Client: The target is an acylphosphatase from Bacteroidota, with this sequence: MHAEQCVEITVYGKVQGVYFRQSTLQKALELGVRGCVRNRRDGSVNILAAGPADAVIALIAWCRTGPALARVYKVDIEPLDHINEQGFSILRDA

The starting binder is a nanobody: DVQLVESGGGLVQPGGSLRLSCAASESIADILILAWYRQGPGEQRELVAVIVEDRVKFYADSVKGRFTISRDNAKNMVYLLMSNLRPEDTAVYYCNRYNGTPWGQGTQVTVSS

The predicted pose of the binder on its target:
């Protein structure tokens, strides 16, 4: 598990308006994961994440639960070749 | 709590292949992250392979290119296909949810040299 892993994570459920984006930022900084998070118009939270495999796995595992007020119904993961973000940021809604 | 029962272990020659199976007592369709671990004699249990949904897979460096994790949600099964086996792959193999409990009894894999 030497190479950096890049994934897109899409979280469905009661996940907007429950501090999901801010909590994701805090978790990503704790894990050393770069990328971004934003709300989508379909009600989902979308995350781009890159980092060591163990950190990315831990972030994905966290997303299945999310912050205390969230109700996560489904998490979709897509592998990515690359992401451009150097830190981790909250982006405007898409 | 999902009960996971490992099977498919055995004695195999170096360079050989083996497929491990893990049968779940309940549906695994909603379990996001499933994994195989192994524990050699006198060693700590180590993570070997991880599958996220049915798409994203991670492997320990020691097994990359030789082992393949998969899952069949319809059959409530997780698999580990092991090829080009080496004596250092000798261990009890366990499947579980990522960071899950409890542990099953595991299945012994022995690669004779």
């Amino acid at each position: 598990m030497h190479a950096e892993q890049c994934v897109e994570i899409t979280v469905y459920g009661k996940v907007q308006g429950v501090y999901f984006r801010q909590s994701t930022l805090q978790k990503a900084l704790e894990l050393g994961v770069r990328g971004c998070v934003r709300n989508r118009r379909d009600g989902s939270v979308n995350i781009l994440a890159a980092g060591p495999a163990d950190a990315v796995i831990a972030l994905i595992a966290w997303c299945r639960t999310g912050p205390a007020l969230a109700r996560v119904y489904k998490v979709d993961i897509e592998p990515l070749d690359h992401i451009n973000e150097q830190g981790f940021s909250i982006l405007r809604d898409a | 709590d999902v009960q996971l029962v490992e099977s498919g272990g055995g004695l195999v020659q170096p360079g050989g292949s083996l497929r491990l199976s893990c049968a779940a007592s309940e549906s695994i369709a909603d379990i996001l992250i499933l994994a195989w671990y192994r524990q050699g004699p006198g060693e700590q249990r180590e993570l070997v392979a991880v599958i996220v949904e049915d798409r994203v897979k991670f492997y320990a460096d020691s097994v990359k290119g030789r082992f393949t994790i998969s899952r069949d949600n319809a059959k409530n099964m997780v698999y580990l296909l092991m090829s080009n086996l080496r004596p250092e792959d000798t261990a009890v193999y366990y499947c579980n949810r990522y960071n899950g409990t409890p542990w099953g009894q595991g299945t012994q894999v022995t690669v004779s040299s």

How does it sit?

Consultant: The structures and outcomes here are model predictions, plausible but untested by experiment. With each chain numbered sequentially, the nanobody covers a target helix carrying Ile57, Ile60, Ala61 and Arg64, and neighboring strands carrying Gln5 and Val75 through Pro79. Its Leu32 and Ile33 in CDR1 and Tyr98 in CDR3 lie mainly against the helix, while CDR2 spans helix and strands. Each round is compared with the template, the best design up to that point.

Client: What does Asp30Phe do in CDR1?

Consultant: The aspartate only grazes the target's Arg64. Predicted affinity is about unchanged, so the mutation is dropped. Phenylalanine finds no lasting contact, suggesting that this position is peripheral.

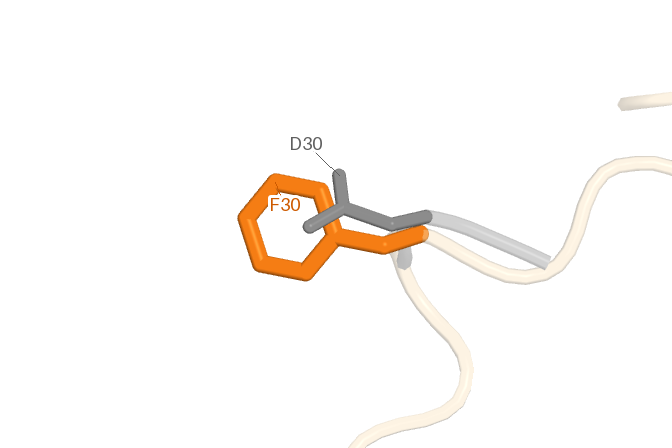
Asp30Phe, with no target residue near enough to draw; close-ups show the old side chain gray, the new one orange and target residues blue. Dashes in these pictures mark polar contacts in a single prediction; the discussion ignores those that don't recur across predictions.

Client: And Tyr98Lys in CDR3?

Consultant: The tyrosine rests on the target's Ile57 and Ala61. With lysine, predicted affinity falls sharply, and the model cannot place the binder with confidence. A flexible, charged chain is probably a poor substitute for a ring on this nonpolar surface.

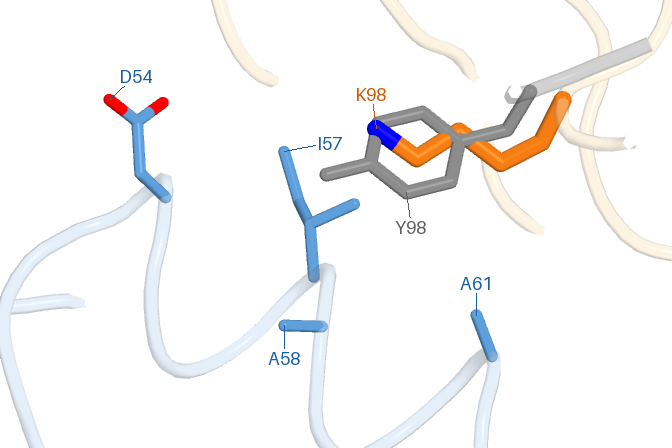
Tyr98Lys beside the target's Asp54, Ile57, Ala58 and Ala61.

Client: What about Phe58Met in CDR2?

Consultant: The ring lies against the target's Gln5 and Ile57. The variant scores about level and is not kept. Methionine holds both contacts and adds the target's Met1 and Ala53, while the binder's Leu47 and Val50 also reach Met1. Touching more residues need not improve a design.

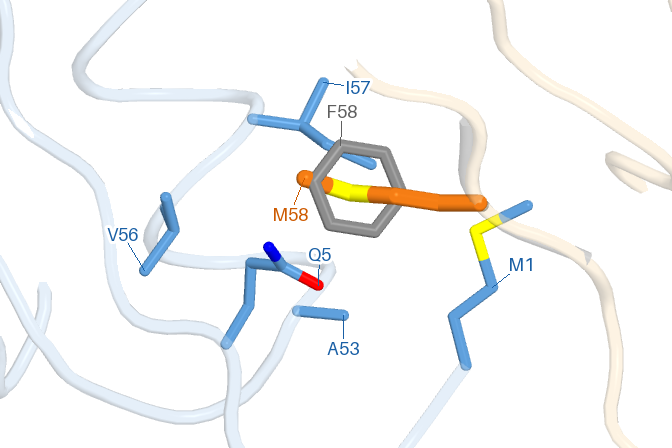
Phe58Met with the target's Met1, Gln5, Ala53, Val56 and Ile57.

Client: How does Arg55Lys fare in the same loop?

Consultant: The arginine forms a salt bridge with the target's Glu78. Predicted affinity rises, and this becomes the template. Lysine preserves the bridge and also packs against Glu78, so its slimmer chain may fit more closely while supplying the same charge.

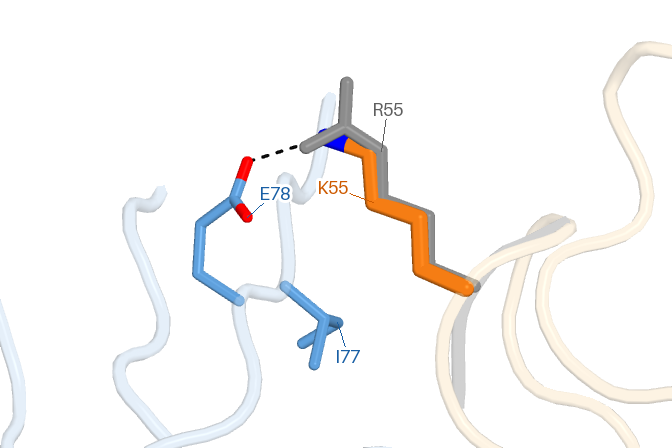
Arg55Lys next to the target's Ile77 and Glu78.

Client: What happens with Val56Leu?

Consultant: The binder's valine touches the target's Ile77 and Pro79. The mutation is computed to be favorable and is carried forward. Leucine lies against the target's Gln5 and Pro79. The binder's Lys55 gains a hydrogen bond to the target's Ile77 backbone, and its Glu53 stops packing against the target's Asp76. The longer side chain may bridge the strands better.

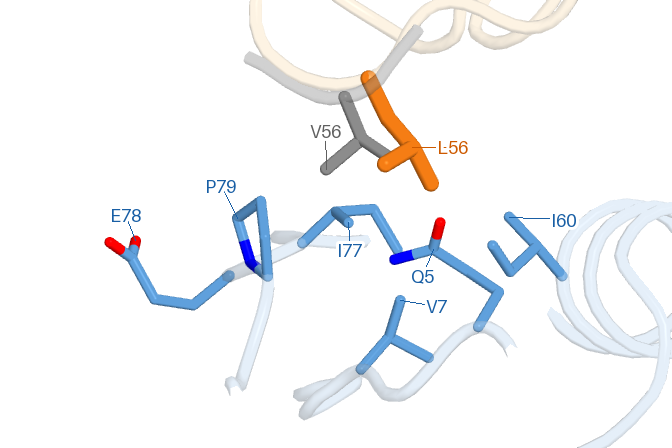
Val56Leu among the target's Gln5, Val7, Ile60, Ile77, Glu78 and Pro79.

Client: And Glu53Leu, also in CDR2?

Consultant: The glutamate sits near the target's Asp76, which is also negative. The variant is a much better predicted binder and takes over as the template. Leucine packs against the target's Ile77, so the gain plausibly comes from both removing repulsion and adding nonpolar contact.

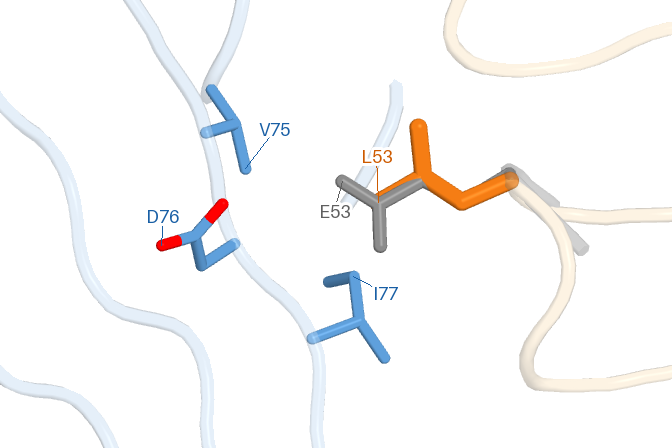
Glu53Leu alongside the target's Val75, Asp76 and Ile77.

Client: What does Ile33Phe do in CDR1?

Consultant: The isoleucine sits on Ile60 and Ala61 of the target helix. Phenylalanine is far inferior by the score, so isoleucine stays. The ring also reaches the target's Ile57, but the binder's Leu32 loses the target's Val75, and its Tyr98 loses Ala61. The added bulk seems to unseat its neighbors.

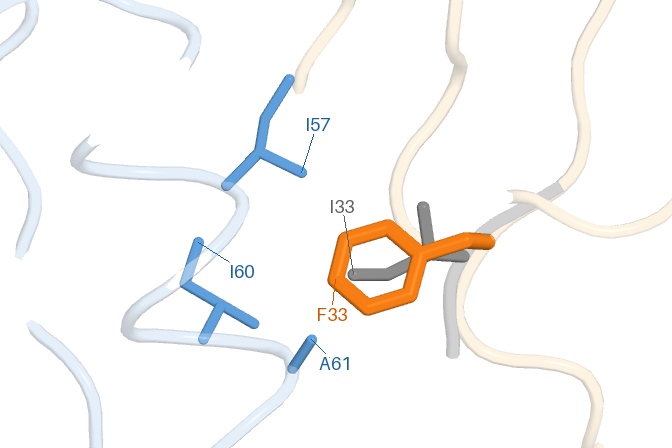
Ile33Phe against the target's Ile57, Ile60 and Ala61.

Client: How about Leu56Arg?

Consultant: In the current template, this leucine contacts the target's Val7, Ile77 and Pro79. Predicted affinity falls, and the template stands. Arginine keeps Pro79 and hydrogen-bonds to the target's Gln5, and the binder's Val52 and Lys55 gain contacts. However, position 56 gives up Val7 and Ile77, and the binder's Leu53 also loses Ile77. The new interactions apparently do not repay the lost nonpolar packing.

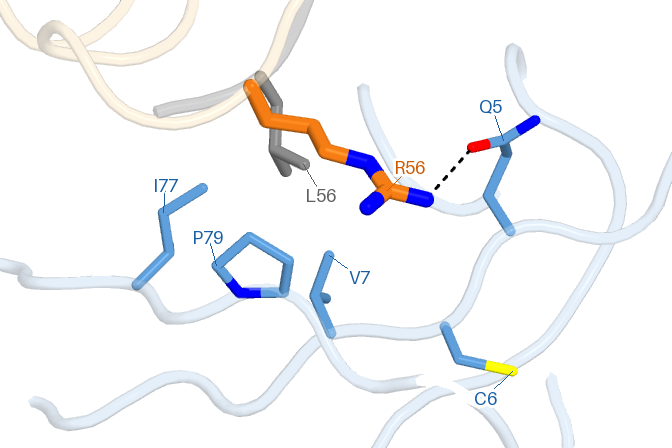
Leu56Arg with the target's Gln5, Cys6, Val7, Ile77 and Pro79.

Client: And Ile33Ser?

Consultant: This again replaces the isoleucine on the target's Ile60 and Ala61. It is computed to be strongly unfavorable. Serine merely brushes the target's Ile57, and the binder shifts. Some contacts form elsewhere, but the binder's Leu32, Val50 and Tyr98 lose the target's Val75, Ile57 and Ala61, respectively. With larger and smaller replacements both costly, isoleucine probably sets how the binder seats on the helix.

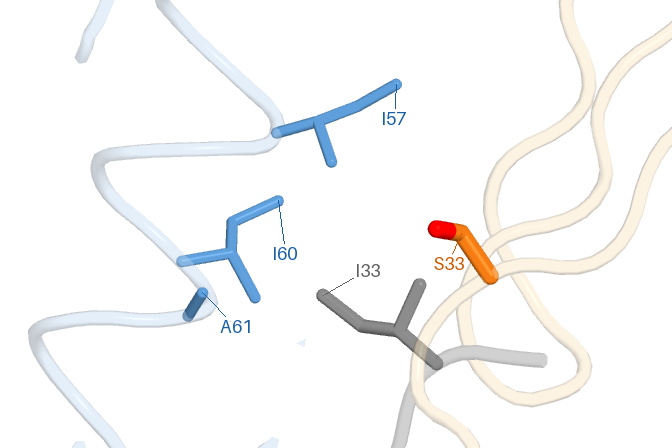
Ile33Ser facing the target's Ile57, Ile60 and Ala61.

Client: What comes of Tyr98Leu?

Consultant: The tyrosine covers the target's Ile57 and Ala61. Leucine gives a poorer predicted binder and is set aside. It hardly reaches either residue, and the binder's Ile33 loses the target's Ile60. Being nonpolar seems insufficient here without the ring's reach and breadth.

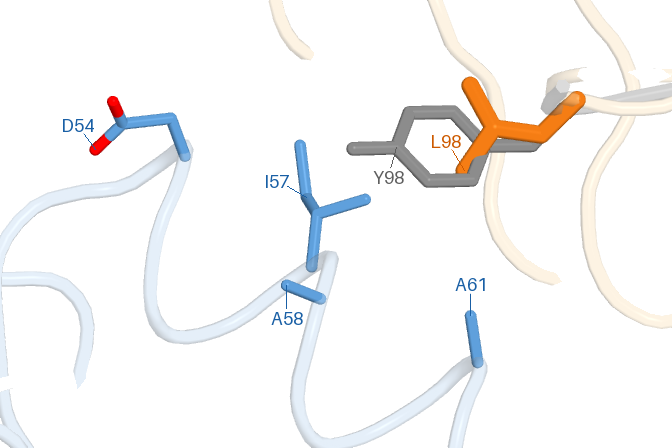
Tyr98Leu near the target's Asp54, Ile57, Ala58 and Ala61.

Client: What about Leu32Phe in CDR1?

Consultant: The leucine nestles among the target's Ile60, Arg64 and Val75. Predicted affinity falls steeply, so leucine remains. The ring keeps those partners and extends to the target's Ile77, but the binder's Ile33 loses Ile60 and its Leu53 loses Ile77. Phenylalanine probably crowds them out.

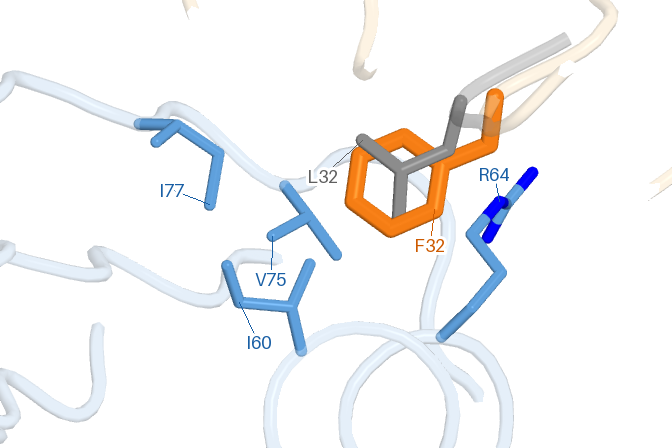
Leu32Phe amid the target's Ile60, Arg64, Val75 and Ile77.

Client: How does Phe58Ile compare?

Consultant: The ring now contacts the target's Gln5, Ala53 and Ile57. Isoleucine is superior by the score and joins the template. It touches the same residues, while the binder's Val52 gains the target's Ile77. Since flexible methionine made no real difference, a compact, branched shape may help the loop settle, though the contacts explain little.

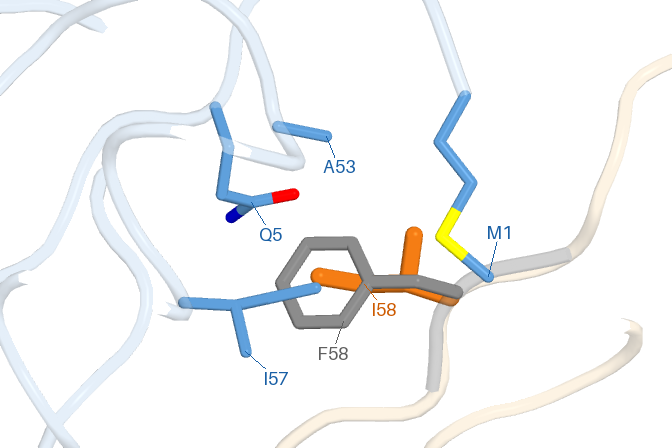
Phe58Ile with the target's Met1, Gln5, Ala53 and Ile57.

Client: And Leu32Ser?

Consultant: The leucine still lies between the target's Ile60, Arg64 and Val75. The result is a far poorer predicted binder, which is discarded. Serine retains only Arg64, although the binder's Ile33 and Val52 pick up the target's Ile57 and Ile60, respectively. Leucine appears to fill a nonpolar space that serine leaves open and phenylalanine overfills.

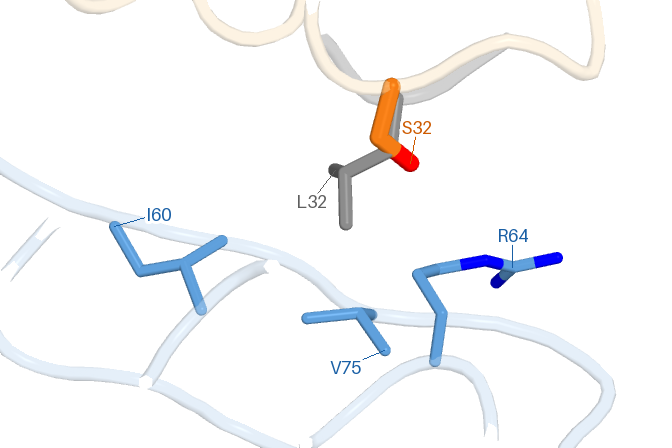
Leu32Ser beside the target's Ile60, Arg64 and Val75.

Client: What does Tyr98Ser do?

Consultant: It removes the ring lying on the target's Ile57 and Ala61. The change is computed to be highly unfavorable, and tyrosine stays. Serine makes no stable contact with the target. As with lysine and leucine, the likely cost is lost coverage of the helix.

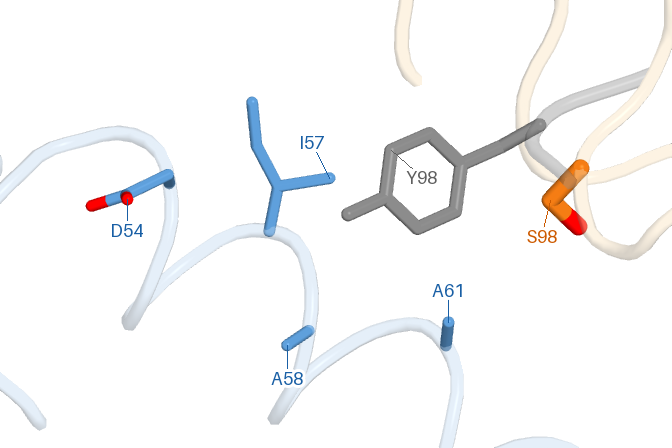
Tyr98Ser opposite the target's Asp54, Ile57, Ala58 and Ala61.

Client: How about Tyr59Phe in CDR2?

Consultant: This tyrosine has no consistent partner on the target. Predicted affinity holds roughly steady, and the template is unchanged. Phenylalanine just skims the target's Met1, so the missing hydroxyl probably matters little to the interface.

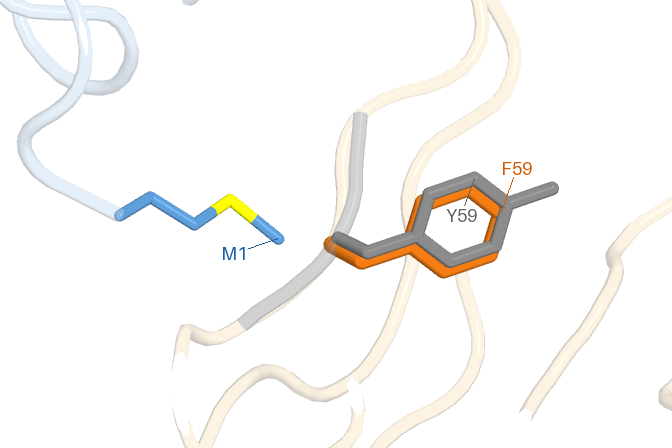
Tyr59Phe near the target's Met1.

Client: And Leu56Met?

Consultant: In this template, the leucine rests against the target's Gln5. The two designs are comparable by the score, so leucine is retained. Methionine touches the target's Gln5 and Ile77, suggesting that either uncharged chain with more reach than valine serves here.

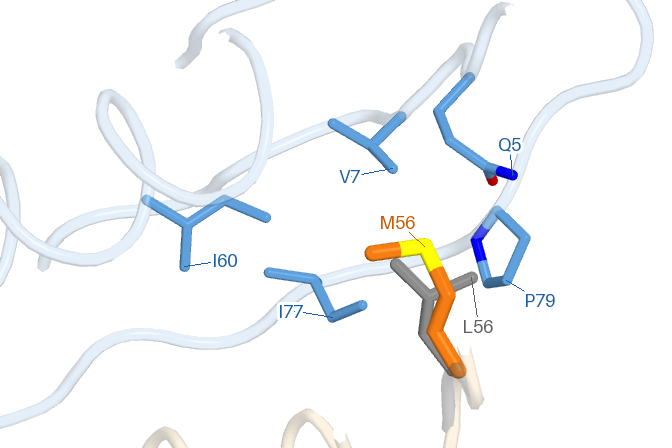
Leu56Met among the target's Gln5, Val7, Ile60, Ile77 and Pro79.

Client: Which design comes out best overall?

Consultant: Glu53Leu/Arg55Lys/Val56Leu/Phe58Ile, with every mutation in CDR2. It is a far better predicted binder than the start, and the model is confident of its interface. Its sequence is: DVQLVESGGGLVQPGGSLRLSCAASESIADILILAWYRQGPGEQRELVAVIVLDKLKIYADSVKGRFTISRDNAKNMVYLLMSNLRPEDTAVYYCNRYNGTPWGQGTQVTVSS

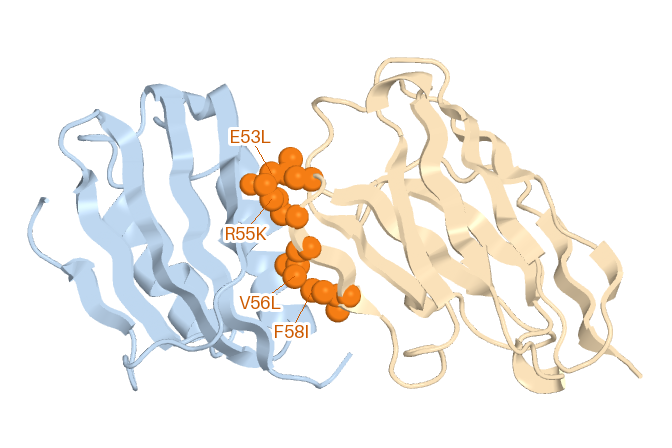
The whole final complex, with the target pale blue, the binder pale orange and side chains that differ from the start as orange spheres.

Client: What does this target want from a binder?

Consultant: The predictions favor closely fitted nonpolar side chains across the helix and adjoining strands. On the helix side, they favor keeping the binder's Leu32 against the target's Ile60, Arg64 and Val75, its Ile33 against Ile60 and Ala61, and its Tyr98 ring over Ile57 and Ala61. The binder's Val50 and Val52 add packing on the target's Ile57 and Ile77, though neither is varied here.

In CDR2, they favor leucine at 53 beside the target's Asp76 and Ile77, lysine at 55 to pair with Glu78 and hydrogen-bond to the Ile77 backbone, leucine or methionine at 56 by Gln5, and isoleucine at 58 against Gln5, Ala53 and Ile57. The changes at binder positions 30 and 59 make little difference.

They disfavor a negative charge near the target's Asp76, arginine at binder position 56, bulky rings or small polar residues at 32 and 33, and giving up the ring at 98. An extra contact is unlikely to help if it costs the neighbors theirs.